User: A histidine sits in a short helical stretch of my target, dihydroneopterin aldolase from Metallibacterium, near a leucine, an isoleucine and a proline. How does this 64-residue minibinder meet that site?

Target: MSDLIYIDALELHCVIGVHAHERLIPRSVLCDVQLACDTRAAAASDRLEHTLDYDAIAQRLRALAASLQPALLETLAERMSDVLQSEFGACWLYLRLDKPGAVPGTRGVGIIIERGLRCPDRTA

Starting binder: GLPPEERYPNYTEREIIIAVAVEGYLEENGDRALKIIEKEYKEASGFDKKNIALAIRIMKEILQ

Folding the sequences together gives this model.
């Protein structure tokens, strides 16, 4: 069992898609992130370096989305998962990327990916 | 080349982002670029149509 740190509805502005207008006009993509993290060490120490820094993560994910210009949500999600694992040390992650209103008559369409393995239980 | 902010001093930040994307699209598609985006404009509706109109305006300004 692992605690989770989460970011809900992170708004990304990115060029994404294959149609001409999609290559020219950034759109909003909403991102939900969940990361496994044993929160007990941070709670005991009250120190930021003992938990995942969701401000830094949000900034980095916005920067990636602003520069990548992928055709597919799958490409963006995979690159974001690589960043979360390699730069922030996330052992397990859940990512949901949503294109609001991309299909008429829907609230949105998107993808969900899960990567990695949950951290082992720890005793403090 | 010059930074995008210097190439487009009268554009907003959003317009500069679109202009840089337009530059790349023009390099890839040449003379066909405008025809392709204008076709998508005709088929678009609502909010998308306003965004596509902005991209067409910027593309025409760059082509001048």
């Amino acid at each position: 069992m692992s605690d989770l740190i989460y970011i809900d509805a992170l708004e990304l502005h990115c060029v994404i898609g294959v149609h001409a207008h999609e290559r020219l006009i950034p759109r909003s993509v909403l991102c939900d992130v969940q990361l496994a993290c044993d929160t007990r060490a941070a709670a005991a120490s009250d120190r930021l370096e003992h938990t995942l820094d969701y401000d830094a993560i949000a900034q980095r994910l916005r920067a990636l989305a602003a520069s990548l210009q992928p055709a597919l949500l799958e490409t963006l999600a995979e690159r974001m998962s690589d960043v979360l694992q390699s730069e922030f040390g996330a052992c397990w992650l859940y990512l949901r990327l949503d294109k609001p209103g991309a299909v008429p008559g829907t609230r949105g369409v998107g993808i969900i990916i899960e990567r990695g393995l949950r951290c082992p239980d720890r005793t403090a | 080349g010059l930074p995008p902010e210097e190439r487009y001093p009268n554009y907003t930040e959003r317009e500069i982002i679109i202009a840089v994307a337009v530059e790349g699209y023009l390099e890839e598609n040449g003379d066909r670029a405008l025809k392709i985006i204008e076709k998508e404009y005709k088929e678009a509706s609502g909010f998308d149509k306003k965004n596509i109109a902005l991209a067409i305006r910027i593309m025409k300004e760059i082509l001048q």

Advisor: Every structure here, and every rise, fall or lack of change in affinity, is a computed estimate rather than a measurement. The histidine is target His21, which touches binder Ile37 and Ile52 and hydrogen-bonds with binder Glu40. Nearby, target Leu24, Ile25 and Pro26 form a nonpolar ridge that meets all three binder helices. Each variant is compared with the working design, meaning the best so far.

User: What does Ile18Val do in the binder's first helix?

Advisor: Predicted affinity decreases. Ile18 only grazes target Leu24 and Pro26, yet with one methyl group removed, the binder has no reliable placement. Such light contacts do not readily explain the loss.

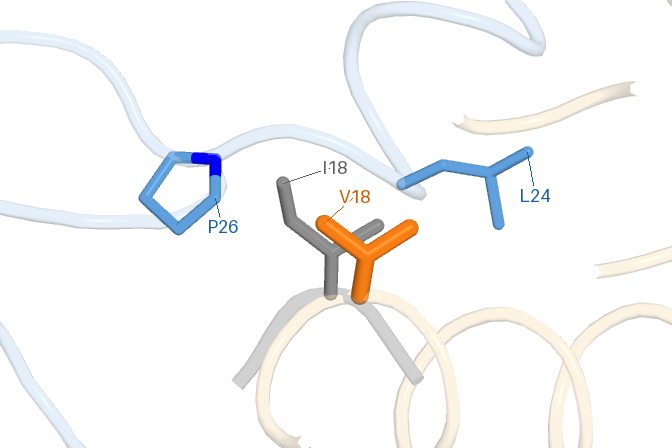
Ile18Val, with the old side chain gray, the new one orange, and target Leu24 and Pro26 blue. Here and below, any dashes link polar atoms that lie close in one sampled model; the text follows the consensus of the predictions, so the two can differ.

User: And Glu40Ala, in the second helix?

Advisor: It also lowers predicted affinity. Glu40 rests against target His19 and Ala20, and hydrogen-bonds to the backbone of Ala20 and His21 and to the His21 side chain. Alanine's methyl cannot make those bonds, which may be why the modelled complex becomes uncertain.

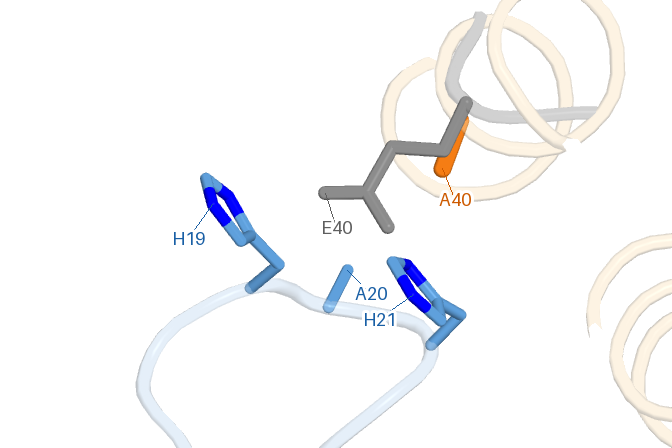
Glu40Ala, overlaid on the earlier pose, beside target His19, Ala20 and His21.

User: What about Ile52Arg, in the third helix?

Advisor: Predicted affinity falls. Ile52 lies against target His21, where a long, charged arginine is probably a poor substitute for a compact hydrocarbon. Its own contacts cannot be assigned with confidence.

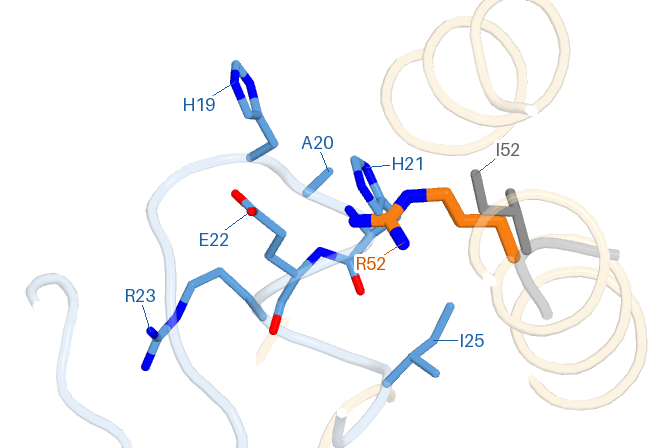
Ile52Arg, overlaid on the earlier pose, near target His21, Arg23 and Ile25.

User: Suppose Val22Trp and Tyr25Lys come together?

Advisor: The pair decreases predicted affinity. Both original first-helix residues touch target Leu24, and Tyr25 also reaches target Ala20 and Arg23. The variant has no dependable pose, and either the added bulk or the lost tyrosine ring could be responsible.

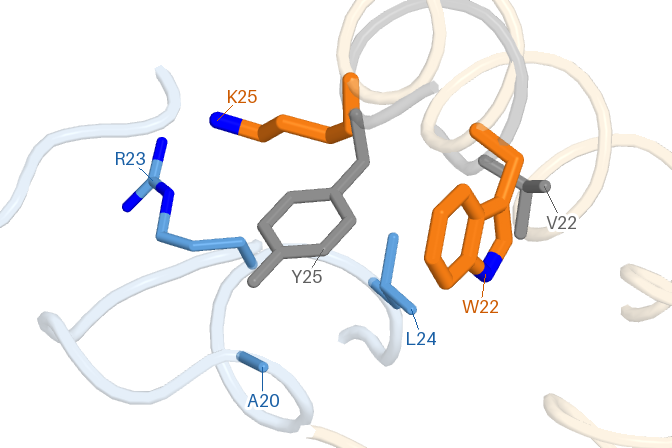
Val22Trp and Tyr25Lys, overlaid on the earlier pose, with target Ala20, Arg23 and Leu24.

User: How does Ala21Lys fare in the first helix?

Advisor: Predicted affinity increases, and this becomes the working design. Alanine touches only target Leu24, whereas lysine also reaches Val15 and Pro26. Its long hydrocarbon stem plausibly suits this nonpolar surface. The gain comes even though binder Tyr25 loses target Arg23, and binder Ile37 eases off target Ala20 and Leu24.

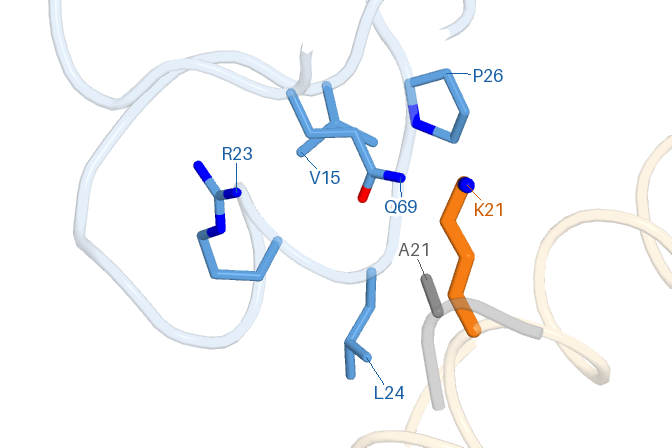
Ala21Lys beside target Val15, Leu24 and Pro26.

User: With that lysine in place, what does Ile18Leu do?

Advisor: Predicted affinity decreases sharply. Leucine sits more fully against target Leu24, and binder Glu40 gains packing with target His21. However, binder Ile17 and Lys21 both lose target Pro26, and Lys21 loses target Val15. The different branching may improve one contact at its neighbours' expense.

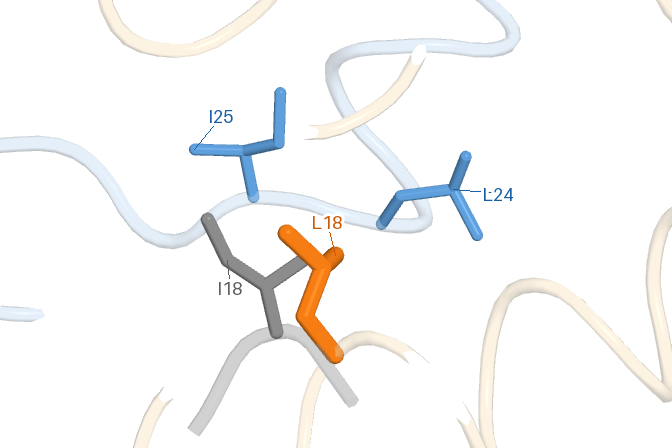
Ile18Leu with target Leu24 and Ile25.

User: What happens with Glu40Asp?

Advisor: There is a large decrease in predicted affinity, and no clear binding arrangement emerges. Aspartate keeps the charge but is one carbon shorter, suggesting that the hydrogen bonds to target Ala20 and His21 depend on reach.

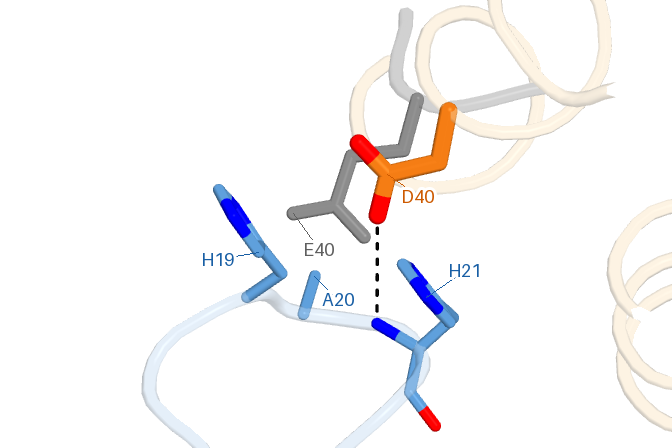
Glu40Asp beside target His19, Ala20 and His21.

User: And Tyr25Phe?

Advisor: Predicted affinity is about unchanged, so the working design keeps tyrosine. Either ring covers target Ala20 and Leu24, and binder Ile37 regains target Ala20 in the variant. The hydroxyl appears to contribute little.

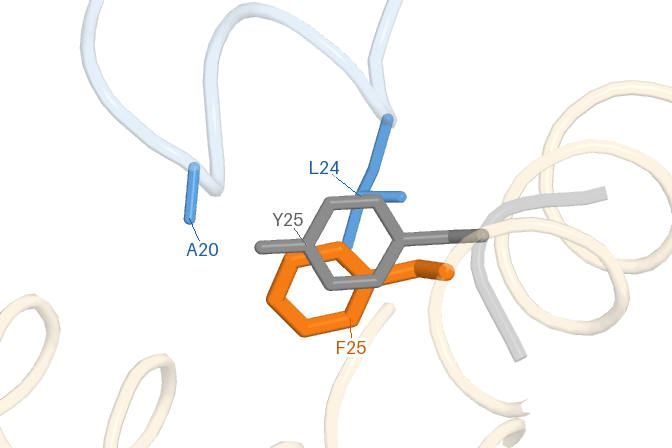
Tyr25Phe with target Ala20 and Leu24.

User: What comes of pairing Ile36Trp with Met59Phe?

Advisor: Predicted affinity drops steeply. Ile36, in the second helix, just brushes target Ala20, as Met59 in the third does target Leu24. With both aromatics, the binder's position is uncertain. Crowding is possible, but neither edit can be singled out.

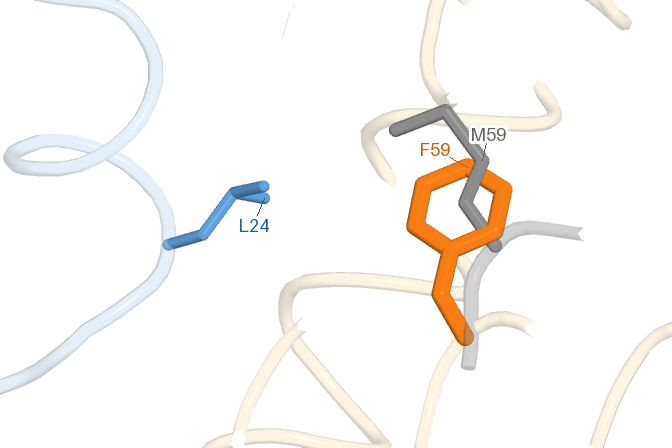
Met59Phe near target Leu24.

User: How about Ile17Trp, in the first helix?

Advisor: It decreases predicted affinity. Tryptophan keeps the contact with target Pro26 and adds Val15, while binder Lys21 gives up both and hydrogen-bonds to target Gln69. The ring seems to take over surface that the lysine already covers.

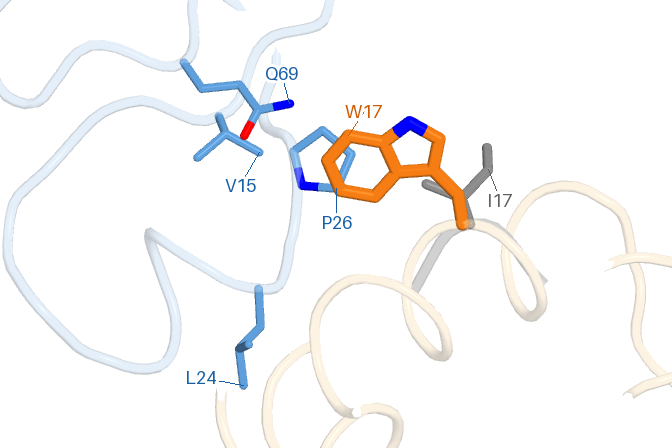
Ile17Trp with target Val15, Pro26 and Gln69.

User: And Ile37Trp together with Glu40Lys?

Advisor: Predicted affinity decreases greatly. Ile37 lightly touches target His21 and Leu24, next to the Glu40 hydrogen bonds. The variant adds bulk and reverses a charge in this one area, and it cannot be placed reliably. The two effects are not separable here.

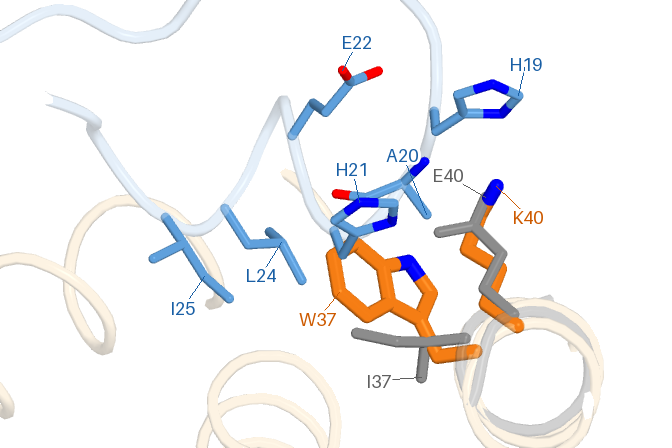
Ile37Trp and Glu40Lys, overlaid on the earlier pose, near target Ala20, His21 and Leu24.

User: What does Glu40Thr give?

Advisor: A large fall in predicted affinity, with no trustworthy pose. Threonine can form hydrogen bonds, but it is short and neutral, so it probably cannot reproduce those that glutamate makes with target Ala20 and His21.

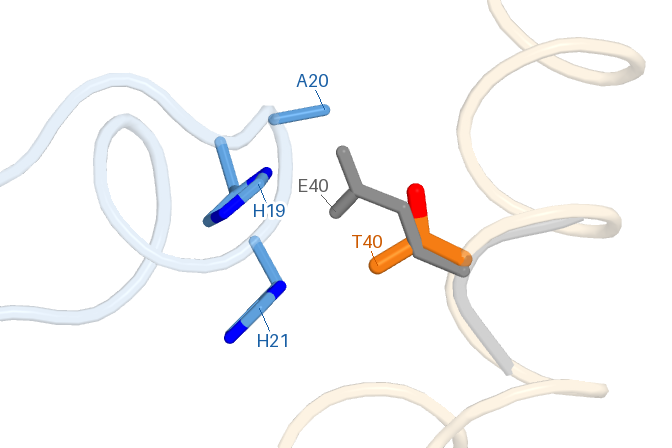
Glu40Thr, overlaid on the earlier pose, with target His19, Ala20 and His21.

User: What about Phe47Glu and Ala55Ile, both in the third helix?

Advisor: Predicted affinity increases, and both join the working design. Phe47 has no steady partner, whereas Glu47 lies against target Arg27 and Ser28, forming a salt bridge with the arginine and hydrogen bonds with the serine's backbone and side chain. Ala55 touches only target Ile25 at this stage, while Ile55 also reaches His21 and Leu24. Either the polar pairing or the fuller packing could drive the gain.

Elsewhere, binder Ile18, Ile37 and Ser45 pick up target Ile25, Ala20 and Pro104, respectively. Binder Ile17 and Lys21 leave target Pro26, and Lys21 also leaves target Val15.

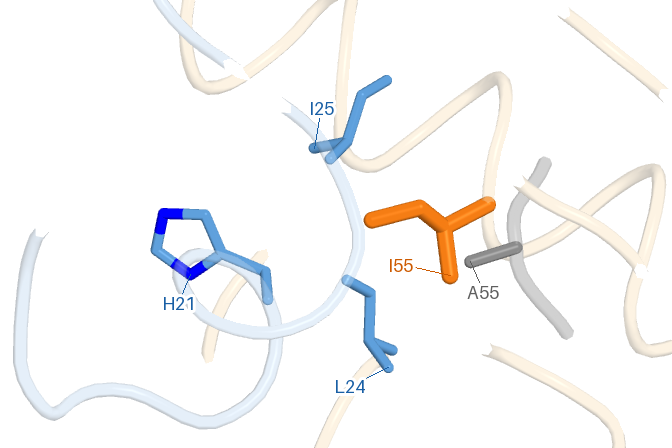
Ala55Ile with target His21, Leu24 and Ile25.

User: From there, what do Lys21Ala and Ser45Asp do?

Advisor: Together they decrease predicted affinity sharply. Alanine still touches target Leu24, but Asp45, in a binder loop, only skims target Pro104. Binder Glu47 also loses its packing against target Arg27 and its hydrogen bonds to Ser28. A second acid so near Glu47 might disturb it, though this pair does not isolate that effect.

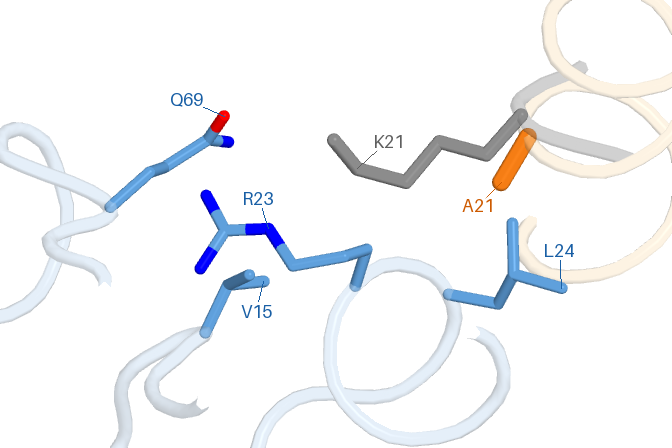
Lys21Ala near target Val15, Leu24 and Gln69.

User: And Ser45Val?

Advisor: Predicted affinity goes down. Valine meets target Pro104 just as serine does, so the contacts do not explain the difference. A small polar residue may simply suit this loop better.

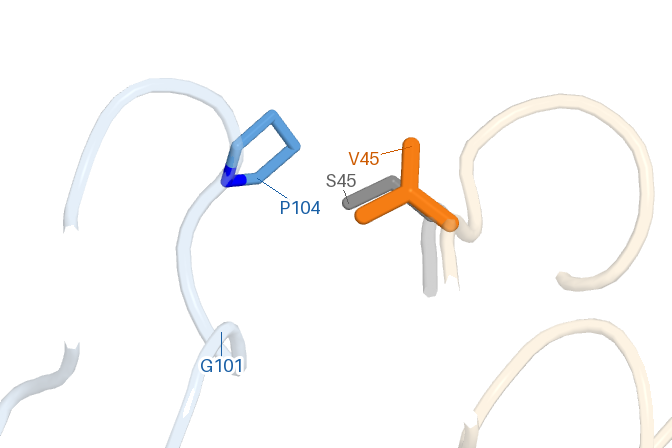
Ser45Val beside target Gly101 and Pro104.

User: How does Arg14His with Ile55Glu turn out?

Advisor: Predicted affinity decreases markedly, and the docking becomes uncertain. Arg14, in the first helix, only grazes target Ile25, while Ile55 nestles among target His21, Leu24 and Ile25. Burying a carboxylate there would probably be costly, but the histidine edit may contribute too.

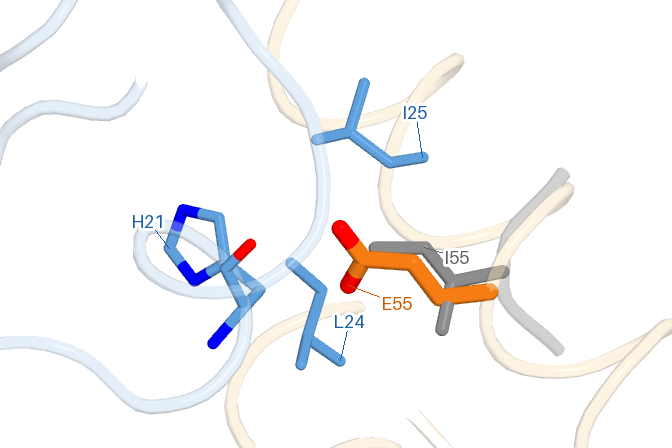
Ile55Glu with target His21, Leu24 and Ile25.

User: What does Lys21Ala do by itself?

Advisor: It lowers predicted affinity. Contact with target Leu24 survives, but binder Ile37, Ser45 and Glu47 lose packing against target His21, Pro104 and Arg27, respectively. Lysine may therefore help seat the whole binder. The steeper fall when Ser45Asp accompanies this edit suggests that the aspartate adds a cost of its own.

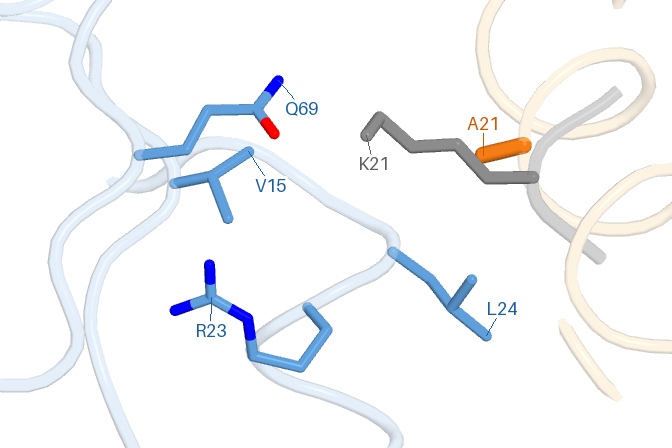
Lys21Ala beside target Val15, Arg23, Leu24 and Gln69.

User: What about Ile18Val on the present working design?

Advisor: Predicted affinity increases, and valine is carried forward. It keeps the contact with target Ile25, and binder Arg14 now settles against that residue too, perhaps because the smaller neighbour leaves room. The same edit lowers predicted affinity in the starting design, where Ile18 borders target Leu24 and Pro26, so its value appears to depend on the surrounding interface.

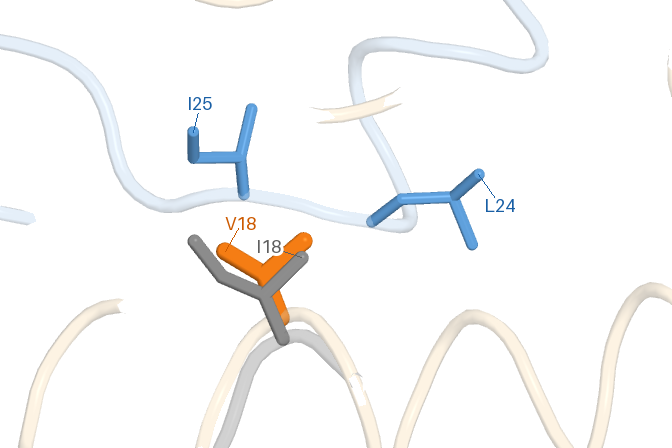
Ile18Val with target Leu24 and Ile25.

User: And Glu40Ile?

Advisor: Predicted affinity decreases by a wide margin, so glutamate stays. Isoleucine's side chain cannot hydrogen-bond to target Ala20 or His21, a likely reason why no convincing pose appears.

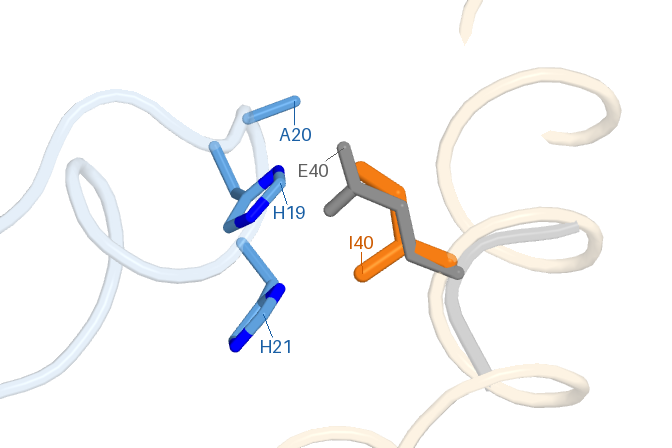
Glu40Ile, overlaid on the earlier pose, near target His19, Ala20 and His21.

User: Which design comes out best, and what does this target want from a binder?

Advisor: The best carries Ile18Val, Ala21Lys, Phe47Glu and Ala55Ile. Its predicted affinity is far above that of the start, and its interface is modelled with confidence.

Its sequence is: GLPPEERYPNYTEREIIVAVKVEGYLEENGDRALKIIEKEYKEASGEDKKNIALIIRIMKEILQ

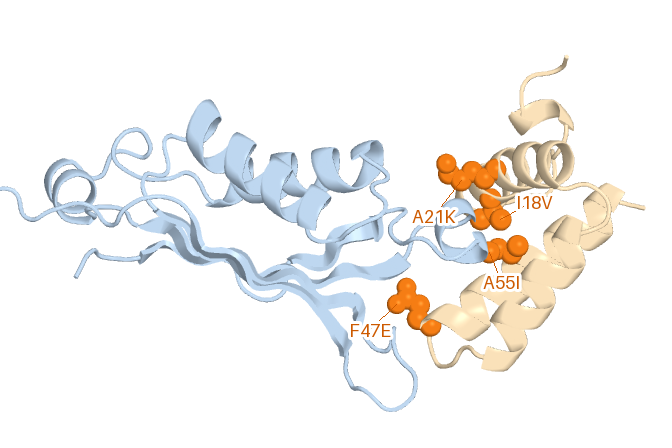
The whole final complex, with the target pale blue, the binder pale orange, and side chains that differ from the start as orange spheres.

The predictions most consistently favor glutamate at binder position 40, with the length and carboxylate to bond to target Ala20 and His21. Alanine, aspartate, threonine and isoleucine all fall short. Around target His21, Leu24 and Ile25, they favor nonpolar packing from binder Ile37, Ile52 and Ile55, with either tyrosine or phenylalanine at position 25.

Binder position 21 does better with lysine than alanine, and in the best design it both touches target Leu24 and hydrogen-bonds to Gln69. Valine is favored at binder position 18 once the other retained edits are present. At the polar edge, binder Glu47 and Asp48 pair with target Arg27, Glu47 bonds to target Ser28, and the small Ser45 rests on target Pro104.

The predictions disfavor arginine at binder position 52, tryptophan at 17, leucine at 18 and valine at 45. Less certainly, since the evidence comes from paired edits, they argue against acids at 45 and 55 and large aromatics at 22, 36, 37 and 59.